Q: Which surface does this 88-residue minibinder cover on its target, the aspartate carbamoyltransferase regulatory chain from Archaeoglobi?

Target: MNDVKHLVISKIKDGTVIDHITPGLAILVLKILGIKPKSSEAVSMAMNVESAKMGKKDIVKVEGKYIGDQELNKIALIAPEATINLIQNYEIIRKFNVKPPEVVENIIKCPNPNCISNSNEPIKSRFRIFLDESRVKAVCDYCGRKLINLEDYI

Starting binder: QDDDDDFVVIFTFNSNGDKASVSVFAVFFSGSSSPESRERARELLKKVREKSKEIYKSDDDDDELFDELLDLLQDLFDLLRRLSRRRQ

Co-folded model of the target and the binder:
Amino acid sequence: MNDVKHLVISKIKDGTVIDHITPGLAILVLKILGIKPKSSEAVSMAMNVESAKMGKKDIVKVEGKYIGDQELNKIALIAPEATINLIQNYEIIRKFNVKPPEVVENIIKCPNPNCISNSNEPIKSRFRIFLDESRVKAVCDYCGRKLINLEDYI
Amino acid sequence: QDDDDDFVVIFTFNSNGDKASVSVFAVFFSGSSSPESRERARELLKKVREKSKEIYKSDDDDDELFDELLDLLQDLFDLLRRLSRRRQ
Repeated sequence: MNDVKHLVISKIKDGTVIDHITPGLAILVLKILGIKPKSSEAVSMAMNVESAKMGKKDIVKVEGKYIGDQELNKIALIAPEATINLIQNYEIIRKFNVKPPEVVENIIKCPNPNCISNSNEPIKSRFRIFLDESRVKAVCDYCGRKLINLEDYI
Repeated sequence: QDDDDDFVVIFTFNSNGDKASVSVFAVFFSGSSSPESRERARELLKKVREKSKEIYKSDDDDDELFDELLDLLQDLFDLLRRLSRRRQ
């Protein structure tokens, strides 16, 4: 056992802990949350740590940030097993698992260059979302393009 | 056999509205990676730390510098994962 196992990420007073993130995707989660250098937020994350549930996971802790519905939908698409913990005064006040939405608009960019959502027209992308054994898949409503590994298109 | 090398990356970031500080700690152990691969990982970690210092010194353009930091950190993670898998 190596000493890194005992490294402890600090408790947060008020904010959000996102657990059970797909390994390697914590950085994209930070981007989804819109963390800015001058926003007075403290972030810690541990990547590729052990998880009884998943084998390996990432964890993100953000002090001073609470997650809106748009961010939750994006997180659910890339980390469908994620657990959200809302913290106030060092206590978990709410804990829930993300749920992928059935349809998303303006979240996924269609990779088909001929899709009407990639034209000069002001047409929002629109995808139907399917959850298959903890894998999120998407189908474009316009051109029928099927996507897996949605992290590449958000 | 099925022994995988392992790694962990710890990242902390604090901002007080004027200054941002970043700390990165990565642990990697491998009996299978080449000297060239380990050197590349060290170079990426060095770049992450240099970008972190640049962010600390900067009064503007912090969003672009921060995005660059996150990209470097992703590159580091992806390299470490590739090295730990021994997929050759």

A: It covers an exposed strand edge and the largely hydrophobic surface beside it. The binder's first strand pairs with target Val43, Met45 and Met47, while its second helix lies across target Pro23, Ile27 and Pro37. All structures and outcomes here are computed predictions, not laboratory measurements. Each candidate mutates the reference, the best binder so far.

Q: What about valine 8 to leucine with valine 27 to alanine?

A: Both valines touch target Val4, and Val8 also meets target Val49. Predicted binding is about the same. Leu8 keeps both contacts, while Ala27 has no steady partner, suggesting that contact is dispensable.

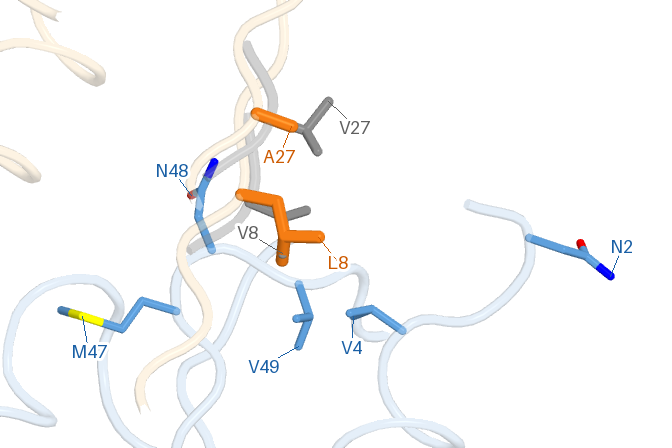
Valine 8 to leucine and valine 27 to alanine near target Val4 and Val49, with old side chains gray, new ones orange and target residues blue. Throughout, dashed lines are the polar contacts of just the one model drawn; the text follows the consensus of the predictions, so the two can differ.

Q: And alanine 20 to aspartate?

A: Ala20 rests against target Pro37. The candidate comes out roughly level in the prediction. Asp20 hydrogen-bonds to the target's Lys38 backbone, but binder Ser15 loses its bond to Pro37, perhaps an even trade.

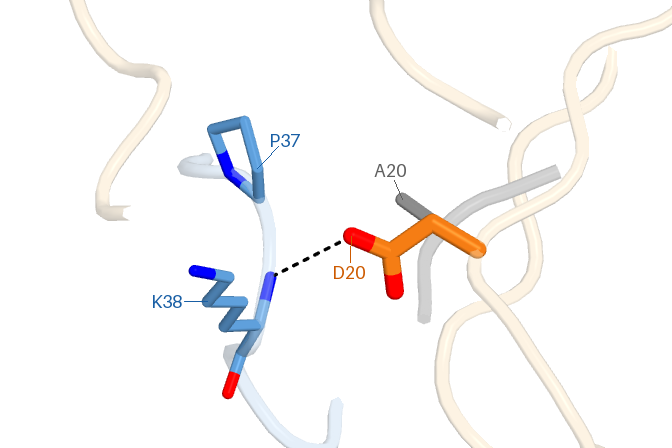
Alanine 20 to aspartate, with target Pro37 and Lys38.

Q: What does asparagine 14 to histidine do?

A: Asn14 only grazes target Glu41 and Ala42. The modelled interface holds steady. Histidine is just as peripheral, which probably explains the indifference.

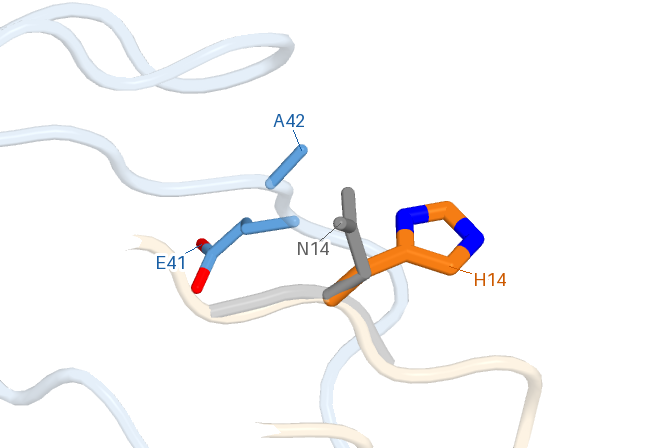
Asparagine 14 to histidine, beside target Glu41 and Ala42.

Q: How about valine 8 to alanine with serine 15 to glutamate?

A: Val8 contacts target Val4 and Val49; Ser15 hydrogen-bonds to the target backbone at Pro37 and Glu41. Predicted binding hardly moves. Both new residues merely brush the target, though a new bond from binder Asn14 to the target's Ser39 backbone may compensate.

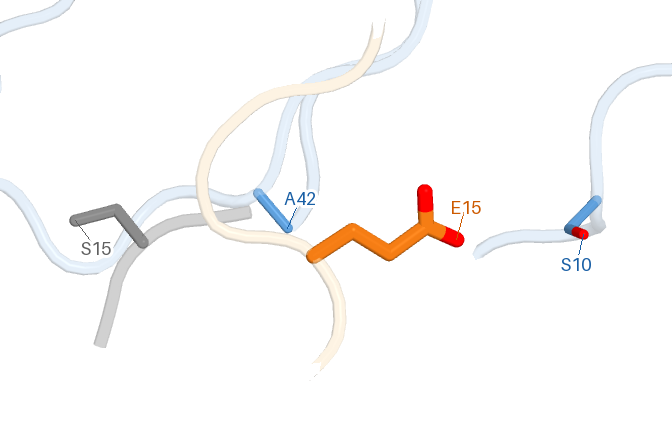
Serine 15 to glutamate near target Ser10 and Ala42, with the old binder laid onto the new pose.

Q: Leucine 73 to isoleucine?

A: Leu73 scarcely reaches target Ile27. The prediction is a near tie, so the starting binder remains the reference. Ile73 does settle against Ile27, but losses elsewhere, including binder Phe25's contact with target Leu7, may offset that.

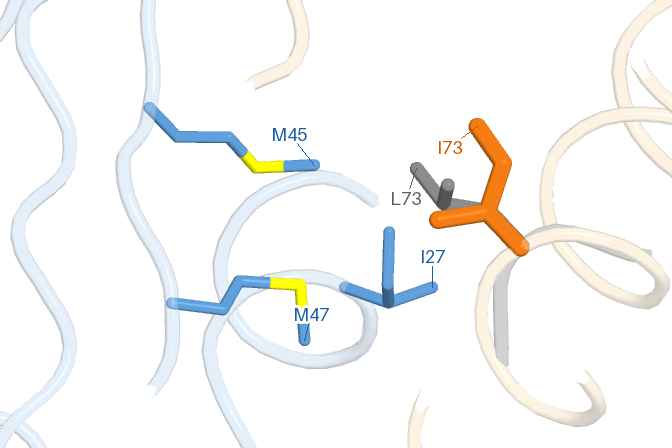
Leucine 73 to isoleucine, with target Ile27, Met45 and Met47.

Q: What happens with leucine 70 to tyrosine and phenylalanine 77 to glutamine?

A: Leu70 lies against target Ile27 and Lys31, and Phe77 covers target Pro23, Gly24, Met47 and Asn48. This is a far poorer predicted binder. The model cannot place it reliably, so the new contacts are unknown. Tyrosine may crowd the helix face and glutamine may uncover a nonpolar patch, but their effects cannot be separated.

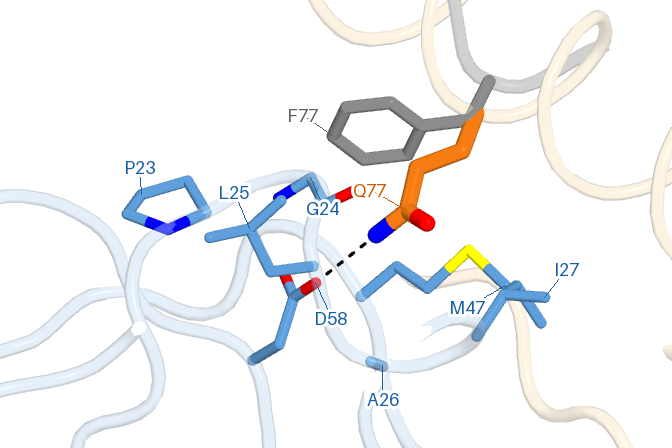
Phenylalanine 77 to glutamine, with target Pro23, Gly24, Ile27 and Met47.

Q: And valine 9 to threonine with aspartate 62 to serine?

A: Val9 both pairs its backbone with target Met47 and nestles against it; Asp62 skims target Pro37. The modelled interface deteriorates sharply. Thr9 keeps the backbone bond but loses the packing, while Ser62 stays marginal. A hydroxyl in a nonpolar site is a plausible cause, though neither mutation is isolated.

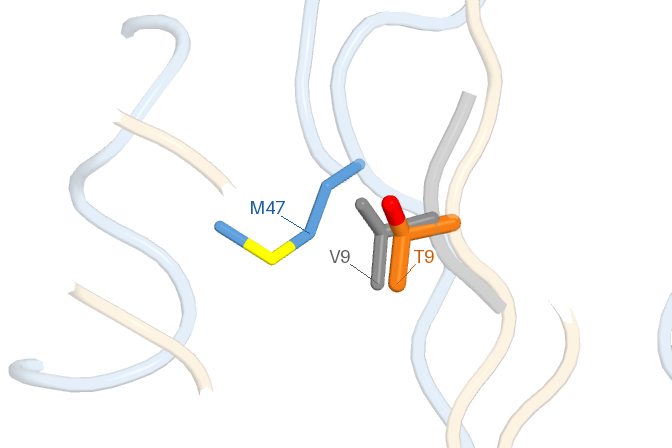
Valine 9 to threonine, beside target Met47.

Q: What about valine 9 to tryptophan?

A: This replaces the same partner of target Met47, and it is predicted to destabilize the complex greatly. Trp9 retains both bond and packing, but binder Phe77 loses touch with target Asn48, and binder Ser15 loses its bond to target Glu41. The large ring probably disturbs a site suited to something small and nonpolar.

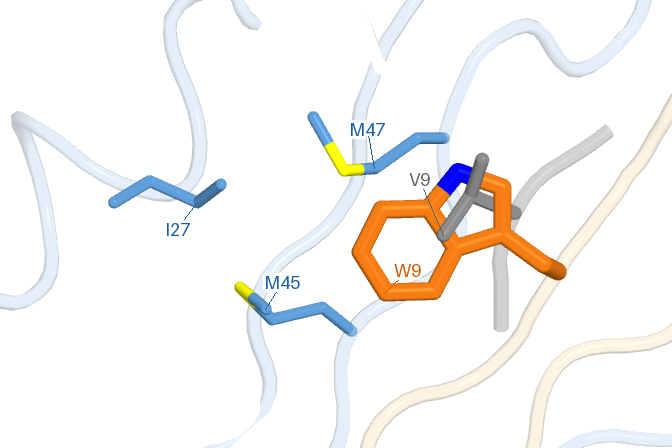
Valine 9 to tryptophan, with target Ile27, Met45 and Met47.

Q: Aspartate 59 to glutamate?

A: Asp59, in a loop, hydrogen-bonds through its backbone to target Lys38. Predicted binding is essentially unchanged. Glu59 makes no lasting contact, so that bond seems to matter little.

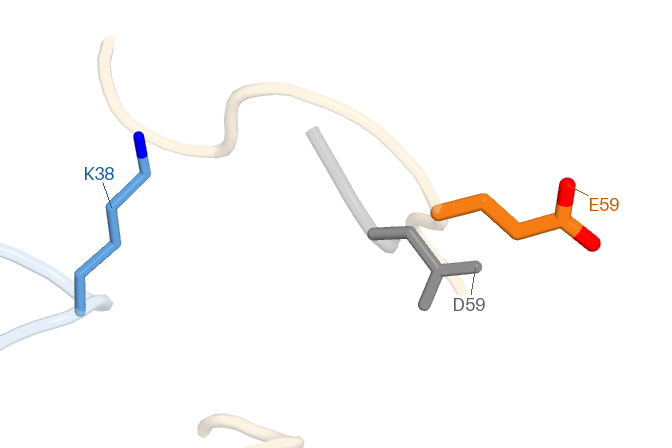
Aspartate 59 to glutamate, near target Lys38.

Q: How does valine 8 to aspartate fare?

A: Val8 sits against target Val4 and Val49. The candidate comes out far behind in the prediction. Asp8 only brushes target Val49 and nearby residues. Since alanine also gives up packing and is tolerated in its candidate, the likelier problem is a charge beside nonpolar side chains.

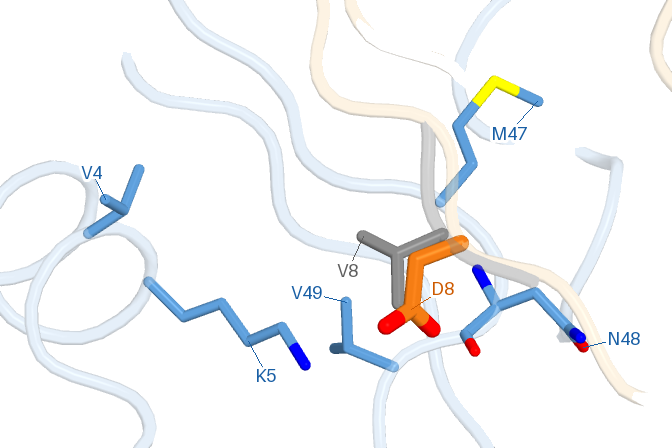
Valine 8 to aspartate, with target Val4, Lys5 and Val49.

Q: And phenylalanine 7 to threonine with valine 8 to tryptophan?

A: Phe7 leans on target Asn48 and bonds to it through its own backbone; Val8 meets target Val4 and Val49. The pair is predicted to impair binding severely. No trustworthy arrangement emerges, so the cause could be the lost ring at 7, the added bulk at 8, or both.

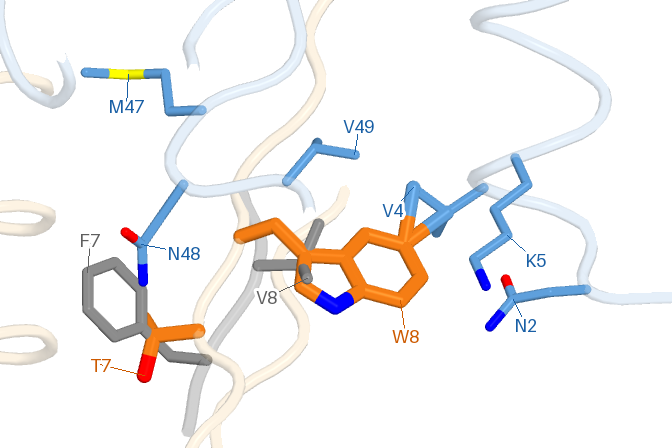
Phenylalanine 7 to threonine and valine 8 to tryptophan, with target Val4, Asn48 and Val49.

Q: What about phenylalanine 11 to methionine with aspartate 62 to proline?

A: Phe11 has a backbone bond and packing with target Met45; Asp62 hardly reaches target Pro37. The modelled interface improves, and this candidate becomes the reference. Met11 keeps both interactions and Pro62 fits against target Pro37 and Lys38, although binder Asp63 loses its salt bridge to target Lys36. Methionine's flexibility or the new nonpolar contact could help; neither earns sole credit.

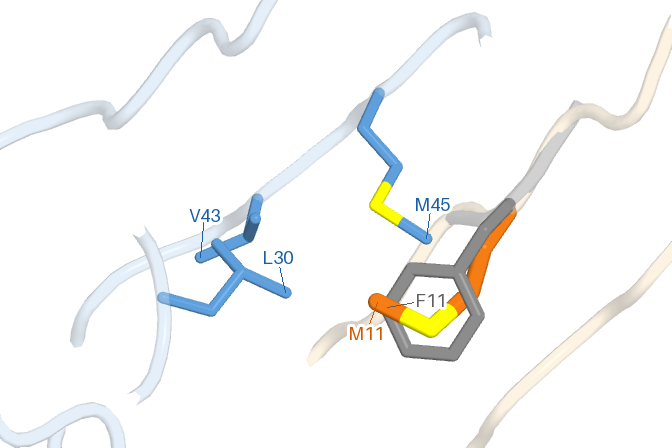
Phenylalanine 11 to methionine, with target Leu30, Val43 and Met45.

Q: Phenylalanine 13 to methionine?

A: Phe13 touches target Ile35, Lys36, Pro37 and Val43, and pairs with the Val43 backbone. The result is a better predicted binder and the new reference. Met13 keeps only the Pro37 and Val43 interactions, but binder Ser15 now presses against target Lys38, and binder Leu73 against target Met45. A slimmer, flexible side chain may let its neighbours settle closer.

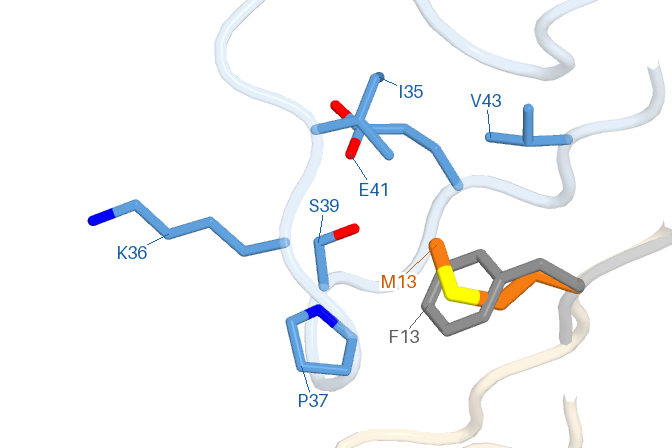
Phenylalanine 13 to methionine, with target Ile35, Lys36, Pro37 and Val43.

Q: How about serine 15 to lysine with glutamine 74 to threonine?

A: Ser15 bonds to the target backbone at Pro37 and Ser39 and touches Lys38; Gln74 bonds to the target's Gly24 backbone and touches Ile27. The candidate draws about level in the prediction. Both replacements make only glancing contact, so the contacts do not explain this tolerance.

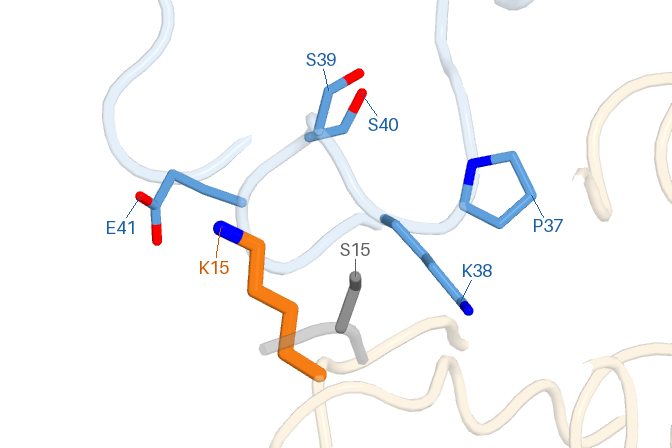
Serine 15 to lysine, with target Pro37, Lys38 and Ser39.

Q: And alanine 20 to valine?

A: Ala20 still rests on target Pro37. Predicted binding stays much the same, and the reference stands. Val20 also reaches target Lys38, but extra contact with this loop apparently adds little.

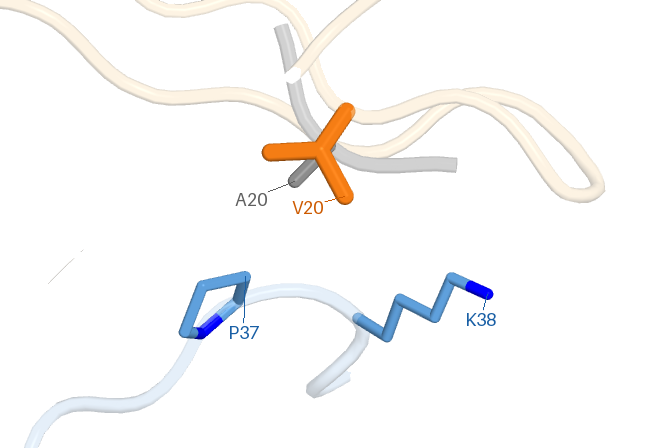
Alanine 20 to valine, beside target Pro37 and Lys38.

Q: What does proline 62 to glutamine do?

A: Pro62 contacts target Pro37 and Lys38. The mutation is predicted to be about neutral. Gln62 holds on to Pro37 alone, suggesting that the proline ring is not essential.

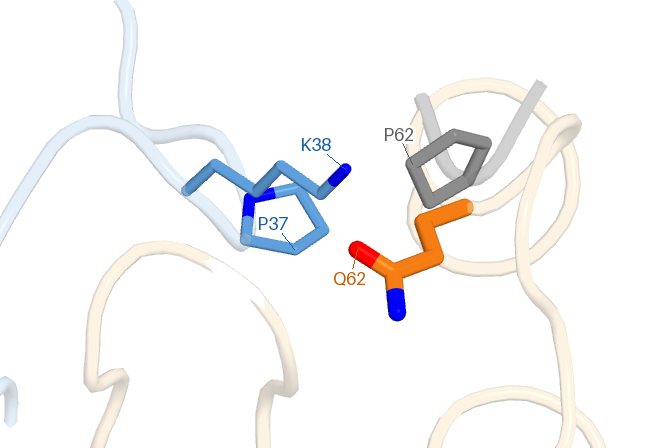
Proline 62 to glutamine, near target Pro37 and Lys38.

Q: Which design is best overall?

A: The one carrying phenylalanine 11 to methionine, phenylalanine 13 to methionine and aspartate 62 to proline, which comes out ahead of the start in a confidently predicted complex.

Final binder: QDDDDDFVVIMTMNSNGDKASVSVFAVFFSGSSSPESRERARELLKKVREKSKEIYKSDDDPDELFDELLDLLQDLFDLLRRLSRRRQ

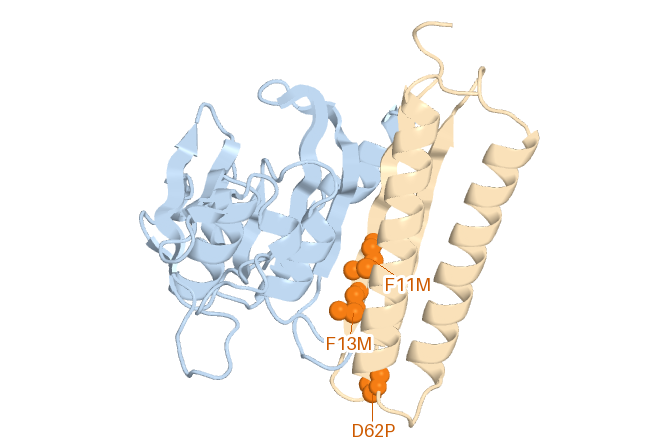
The whole final complex, with the target pale blue, the binder pale orange and side chains that differ from the start as orange spheres.

Q: What does this target want from a binder?

A: The predictions favor a strand whose positions 9, 11 and 13 pair with target Met47, Met45 and Val43. They prefer compact, nonpolar valine at 9 and methionine over phenylalanine at 13. Methionine at 11 and proline at 62 are favored as a pair, though glutamine also serves at 62. Position 8 suits a modest aliphatic side chain near target Val4.

On the binder's helix, the predictions support keeping hydrophobic Leu70 and Phe77 over target Ile27 and Pro23, while binder positions 14, 15, 20 and 59 tolerate the substitutions tried. They argue against aspartate at 8 and tryptophan at 9 and, less certainly because those mutations come paired with others, against tryptophan at 8, tyrosine at 70 and polar replacements at 7, 9 and 77.